# Side-chain substitutions in a minibinder against a zebra mussel C1q domain-containing protein

The target, from a C1q domain-containing protein of Dreissena polymorpha: MHFLFKDQLVIPTIYFYARAPASLSLSTGQTVVYTTVEANEGQGYDPSSGRFTVSVPGLYSFAVQFCTENQKTAYLEIVNQYKTLQKSSFEDQNVNGNYLSVSMQVFTKADVSDQIWVKSSDFTTSAFQNDDVFRRNSFTGALVHV

The starting minibinder, 78 residues: SSAKSKEVFRLISANALPKTNIYFKKNGYSEEALIKALKKLKKLLEEKEESFDELDEEDVEELYDEMEEVVEEVIEEQ

Folding the sequences together gives this model.
Amino acid sequence: MHFLFKDQLVIPTIYFYARAPASLSLSTGQTVVYTTVEANEGQGYDPSSGRFTVSVPGLYSFAVQFCTENQKTAYLEIVNQYKTLQKSSFEDQNVNGNYLSVSMQVFTKADVSDQIWVKSSDFTTSAFQNDDVFRRNSFTGALVHV
Amino acid sequence: SSAKSKEVFRLISANALPKTNIYFKKNGYSEEALIKALKKLKKLLEEKEESFDELDEEDVEELYDEMEEVVEEVIEEQ
């Protein structure tokens, strides 16, 4: 540890891309835990909790893409410890494997030790449709500006 | 503190704090310990920023030593 802090002063790249919810249905208020980590520069995302922990204060961008099973619902929020940062929902009315994907995004200032994660809203998220061929349910974030 | 001091502390924070995430992940320390360490480091950096108008290289090295002691203390409490 001693020499780790004494390296050159450079601004690191901080970003993550996580996908594949551990559970495809969620109770009201339950965290969406994305278990497949495609990128985790800065090691801020924890796939065991589904939470991104801020180490560098600054402006961050977070995005969620989700897909709902036919005739099922998803009600999602991007949150921190204090408040909801973004909401989106979709109640699918399609049949015959016609799946639609929905995205939401937010910018927020975040400080050291803040956490950002995705949860089900006031309603149960009844079923995600997820596969690696045609559609992914994902959570991404990046430090935009220090 | 001065405008120059604030920028130096911003750069120190941006460079050093993500290494805490990396270190805790590498060594398998808990997320609770990581958050505790980050909160303590934030507080240390804020107090030092208020105390210094300018930092030389020796001041920065001493700051890094203090930051390392904070991290070690949190780990020992686990």
């Amino acid at each position: 540890m001693h020499f780790l802090f004494k390296d050159q002063l450079v601004i690191p790249t901080i970003y993550f891309y996580a996908r594949a919810p551990a559970s495809l249905s969620l109770s009201t208020g339950q965290t969406v835990v994305y278990t497949t980590v495609e990128a985790n520069e800065g090691q801020g995302y924890d796939p065991s909790s589904g939470r991104f922990t801020v180490s560098v204060p600054g402006l961050y961008s977070f995005a969620v893409q989700f897909c709902t099973e036919n005739q099922k619902t998803a009600y999602l929020e991007i949150v921190n410890q204090y408040k909801t940062l973004q909401k989106s929902s979709f109640e699918d009315q399609n049949v015959n494997g016609n799946y639609l994907s929905v995205s939401m995004q937010v910018f927020t200032k975040a400080d050291v030790s803040d956490q950002i994660w995705v949860k089900s809203s006031d309603f149960t998220t009844s079923a995600f449709q997820n596969d690696d061929v045609f559609r992914r349910n994902s959570f991404t974030g990046a430090l935009v500006h220090v | 503190s001065s405008a120059k001091s604030k920028e130096v502390f911003r750069l120190i924070s941006a460079n050093a704090l993500p290494k805490t995430n990396i270190y805790f992940k590498k060594n398998g320390y808990s997320e609770e310990a990581l958050i505790k360490a980050l909160k303590k480091l934030k507080k240390l950096l804020e107090e030092k920023e208020e105390s210094f108008d300018e930092l030389d290289e020796e001041d920065v090295e001493e700051l890094y030593d203090e930051m390392e002691e904070v991290v070690e203390e949190v780990i020992e409490e686990q």

The site is mostly loops. Binder helix 1 lies against the target's N-terminal stretch, G42–Q43 and T53–V56. Helix 2 meets target D111–Q115, while helix 3 sits against target F5 and its neighbors.

All structures and binding outcomes here are computed, not measured. Each step modifies the template, meaning the best design so far.

## Step 1: E31W and L38Y

With E31W and L38Y in helix 2, the design is expected to be a weaker binder. In the template, E31 hydrogen-bonds to target S49, and L38 rests on target V112 and S113. The variant cannot be placed reliably. The larger rings may crowd this face, but neither can be blamed individually.

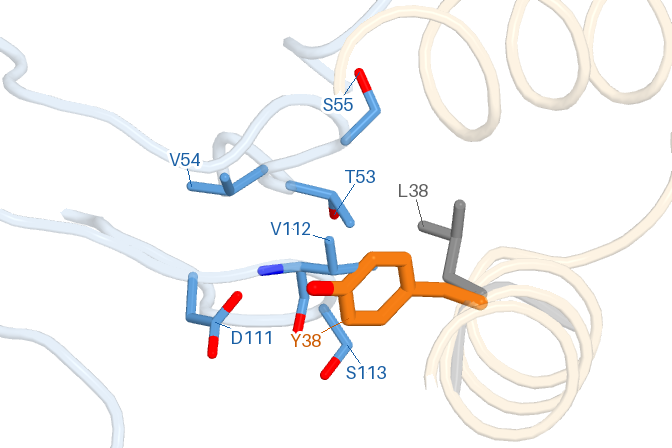
L38Y overlaid on the template's pose near target V112 and S113, with the old side chain gray, the new one orange and target residues blue. The close-ups each come from a single predicted structure, whose polar contacts are dashed; the text goes by what most predictions agree on, which may be fewer bonds.

## Step 2: N21Q

N21Q, in helix 1, is expected to leave binding about the same. Glutamine keeps the hydrogen bond to the target's T53 backbone, reaches Q43 and S55, and hydrogen-bonds to S55. Binder L38 loses target V112 and S113, possibly offsetting those gains. The template stays.

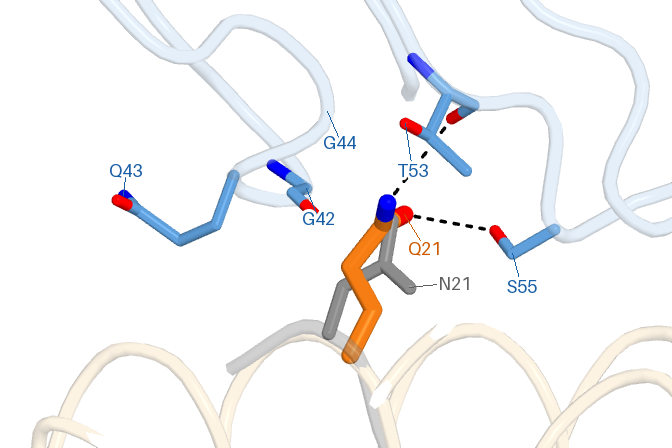
N21Q beside target Q43, T53 and S55.

## Step 3: E31R

A weaker binder is expected from E31R. Binder E31 lies near the like-charged target D46, so reversing its charge looks attractive, yet no dependable binding arrangement emerges. Arginine may be too long here, or be repelled by nearby target R51.

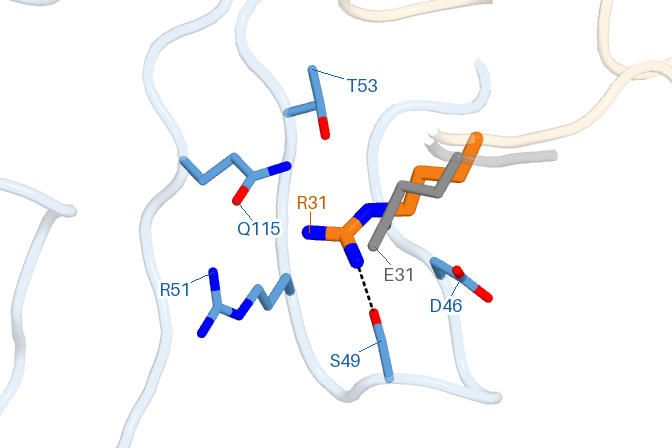
E31R near target D46, S49 and R51.

## Step 4: A14G

A14G, in helix 1, is expected to give a weaker binder. Alanine only grazes target I11, P12, V56 and V146, but without its methyl group the binder's placement becomes uncertain. Glycine probably loosens the helix and removes what little packing there is.

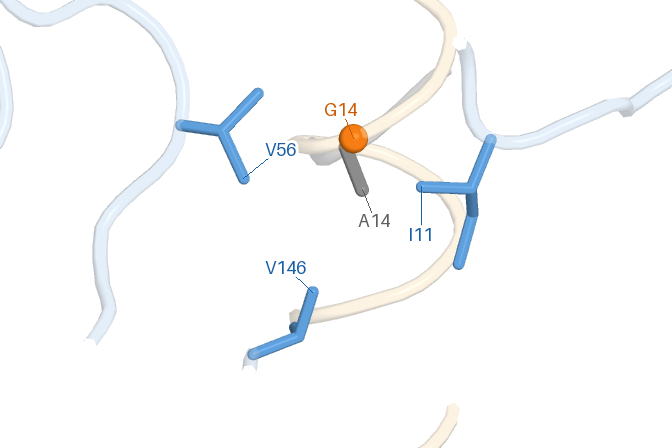
A14G near target I11, V56 and V146.

## Step 5: I22V

Trimming helix 1 with I22V makes little difference to expected binding. Isoleucine sits against target G42 and Q43, which valine hardly reaches, so close packing here seems dispensable. The template keeps I22.

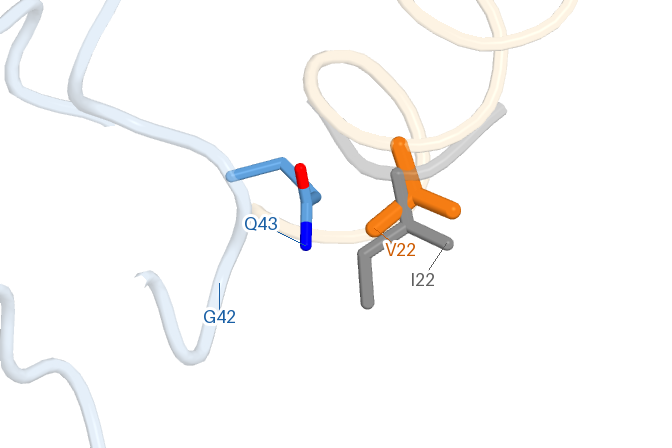
I22V opposite target G42 and Q43.

## Step 6: N21Q and K25R

Together, N21Q and K25R are expected to make a much stronger binder. In helix 1, K25 simply lies against target Q43. Arginine keeps that contact, hydrogen-bonds to the target backbone at Q43 and G44, and forms a salt bridge with D46. Binder Q21 keeps its bond to the target's T53 backbone, adds one to G42 and touches Q43 and S55.

Since N21Q alone is neutral, the gain here appears to need K25R, possibly in cooperation with Q21. Long hydrogen-bond donors plausibly suit this loop's exposed backbone. Both substitutions enter the template.

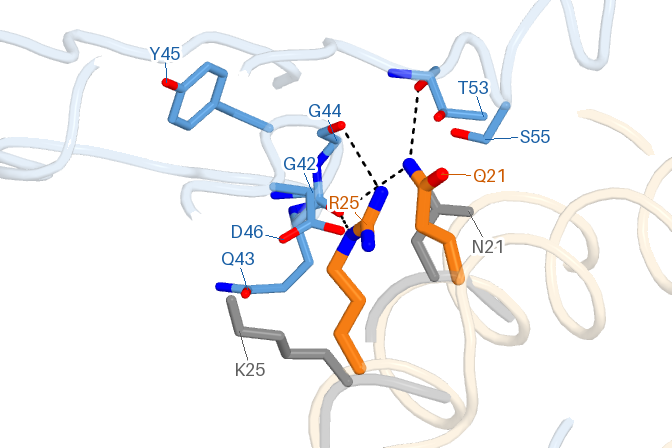
N21Q and K25R along target G42–D46, T53 and S55.

## Step 7: P18Y

The P18Y variant is expected to be a far stronger binder. Proline contacts target P12, S55 and V56. Tyrosine spreads across V10, P12, T13, I14 and V56 and hydrogen-bonds to the T13 backbone. Its ring likely covers this largely nonpolar patch better, and removing proline may also regularize helix 1. Y18 is carried forward.

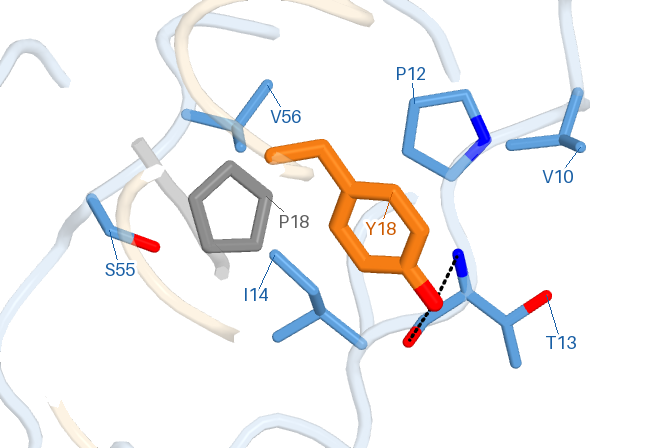
P18Y among target V10, P12, T13, I14 and V56.

## Step 8: N15E and A16L

Combining N15E and A16L in helix 1 is expected to yield a weaker binder. Glutamate retains asparagine's contact with target L9 and its bond to the V10 backbone, but stops packing against V10. Leucine touches target F5, as alanine does. A charge beside nonpolar residues or the extra bulk could be responsible, and this pair cannot separate them.

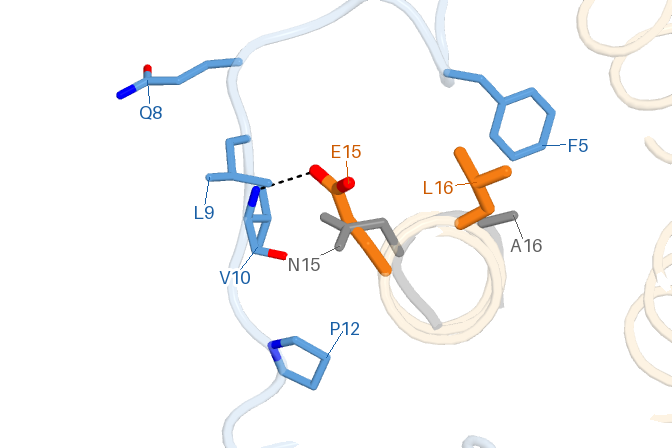
N15E and A16L near target F5, L9 and V10.

## Step 9: R10Y

R10Y, early in helix 1, is expected to weaken binding. Arginine leans on V146, the last residue of the target chain, whereas tyrosine finds no lasting partner. A flexible, positive side chain may suit that chain end better.

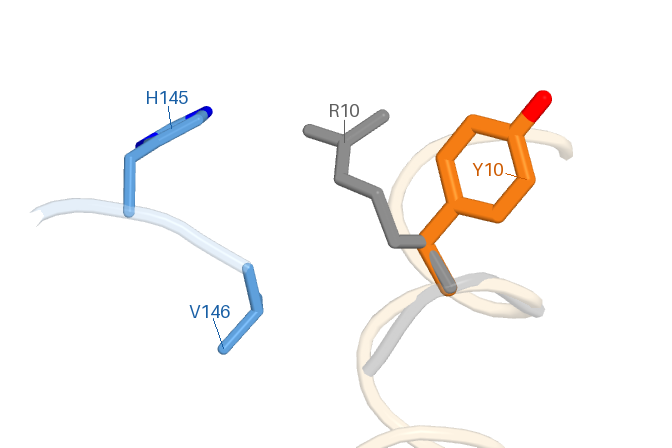
R10Y near target H145 and V146.

## Step 10: A14Y

With A14Y, a stronger binder is expected. Alanine packs only against target V146, while tyrosine also covers V56 and P57, although binder R10 loses its V146 contact. Together with the glycine result, this suggests a nonpolar space that rewards filling. Y14 joins the template.

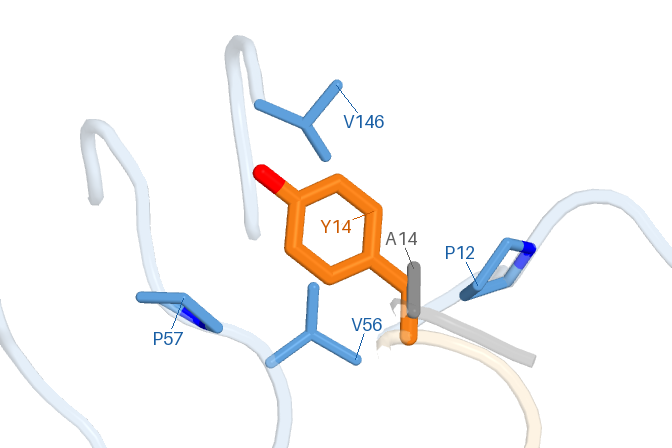
A14Y beside target V56, P57 and V146.

## Step 11: R25K and E72R

R25K with E72R is expected to bind about as well as the template, which stays unchanged. Lysine keeps the salt bridge to target D46 but loses the hydrogen bond to the Q43 backbone. In helix 3, E72 only brushes target M1, and R72 makes no persistent contact. Unless E72R compensates, either positive residue seems adequate at 25 in this later background.

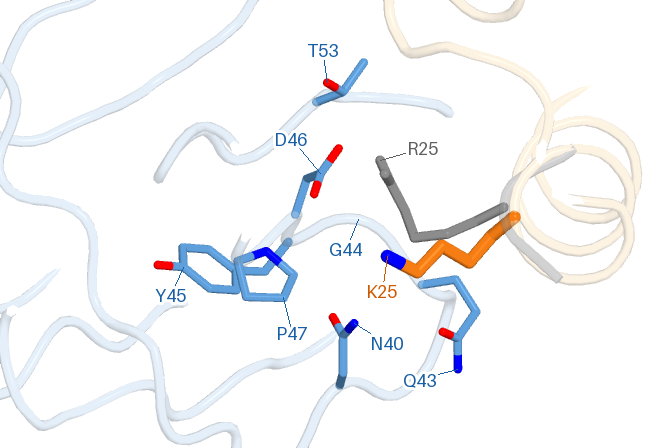
R25K near target Q43, G44 and D46.

## Step 12: Y18F

An equally good binder, roughly, is expected from Y18F. Phenylalanine keeps target P12, I14 and G42 while giving up V10, T13 and V56, including the T13 hydrogen bond. That suggests the hydroxyl explains little of the gain over proline. The template retains tyrosine.

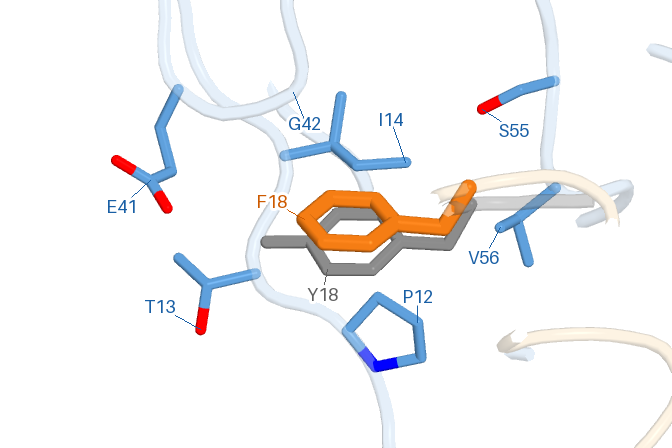
Y18F among target P12, T13, I14 and G42.

## Step 13: K26H and Y64Q

Expected binding holds steady with K26H and Y64Q, and neither is adopted. In helix 1, histidine largely gives up lysine's contact with target Q43. In helix 3, Y64 lies against target F5 and K6, whereas glutamine touches F3 and F5 and bonds to the F3 backbone. The target's N-terminal stretch may accommodate either side chain.

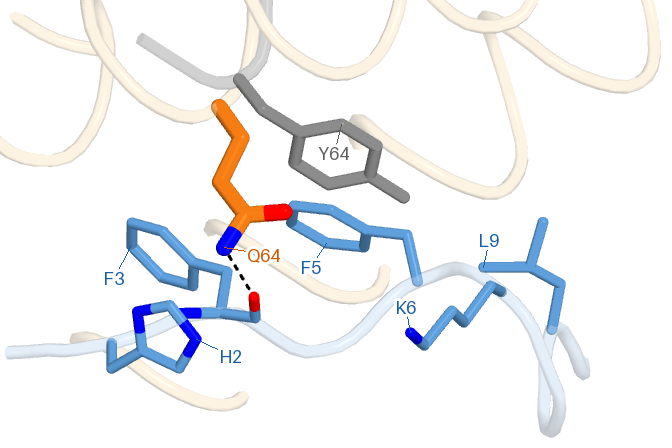
Y64Q near target F3, F5 and K6.

## Step 14: Y23V and E31A

Y23V plus E31A is expected to be a comparable binder, so the template stands. Position 23 in helix 1 trades target L4 for F3. A31 loses glutamate's hydrogen bonds to target S49 and Q115, but also its repulsion from D46. These effects may cancel, and the tolerance of alanine hints that bulk contributes to the earlier losses at 31.

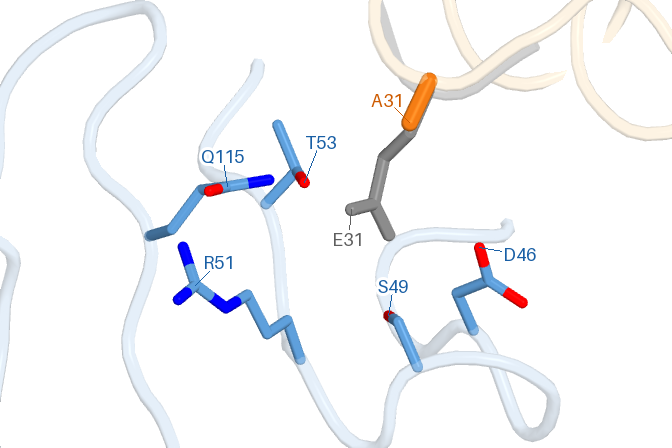
E31A near target D46, S49 and Q115.

## Step 15: I35S

I35S, in helix 2, is expected to produce a weaker binder. Isoleucine rests on target Q115, while serine just skims S113. The small polar residue probably leaves this target strand poorly covered and may also destabilize the helix.

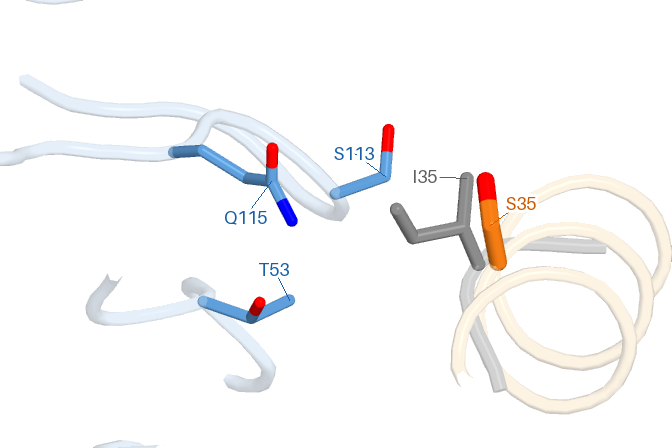
I35S facing target T53, S113 and Q115.

## Step 16: K19N

K19N, in helix 1, brings no clear change in expected binding and is not kept. Lysine hydrogen-bonds to the target's Q8 backbone, whereas asparagine makes only glancing contact with F3 and L4. That bond apparently contributes little.

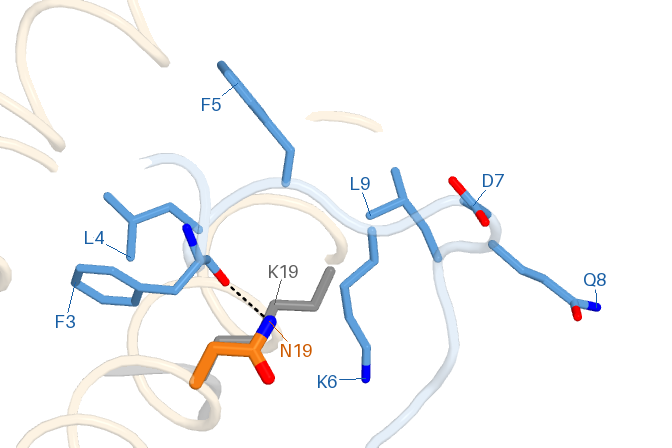
K19N beside target F3, L4 and Q8.

## Step 17: D65R

The D65R variant is expected to bind much like the template and does not replace it. Neither side chain at this helix 3 position holds a stable target contact, which likely explains why the charge reversal is tolerated.

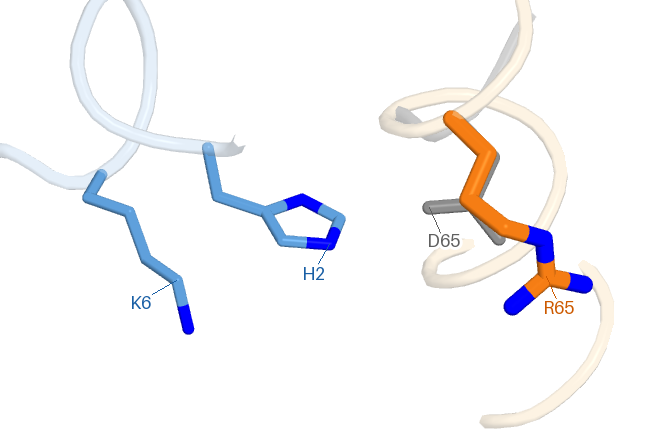
D65R near target H2 and K6.

## The design with A14Y, P18Y, N21Q and K25R

The best design overall: SSAKSKEVFRLISYNALYKTQIYFRKNGYSEEALIKALKKLKKLLEEKEESFDELDEEDVEELYDEMEEVVEEVIEEQ

It is expected to be a much stronger binder than the starting design, and its interface is predicted with confidence.

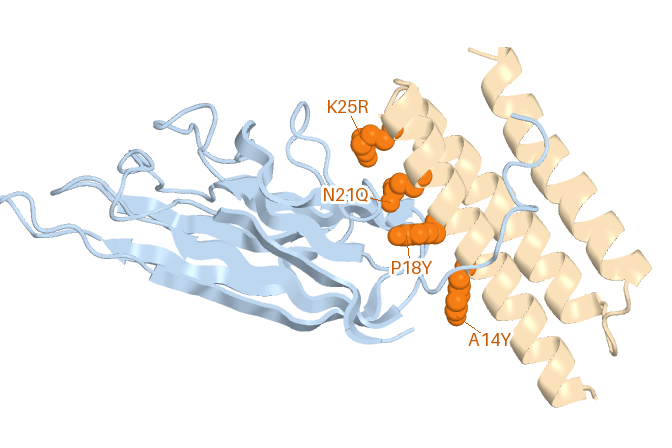
The final complex, with the target pale blue, the binder pale orange and the A14Y, P18Y, N21Q and K25R side chains as orange spheres.

The predictions favor an interface carried by binder helix 1. They prefer an aromatic residue at 14 against target V56, P57 and V146, and tyrosine or phenylalanine at 18 over target P12 and I14. Beside these, they favor glutamine at 21, bonding to target T53 and S55, paired with a positive residue at 25 that reaches target D46. In helix 2, isoleucine at 35 is preferred to serine.

They disfavor glycine at binder position 14, proline at 18, tyrosine at 10 and arginine at 31, along with the pairs E31W/L38Y and N15E/A16L. Binder positions 19, 22, 23, 26, 64, 65 and 72 appear more forgiving, at least for the substitutions and combinations tried.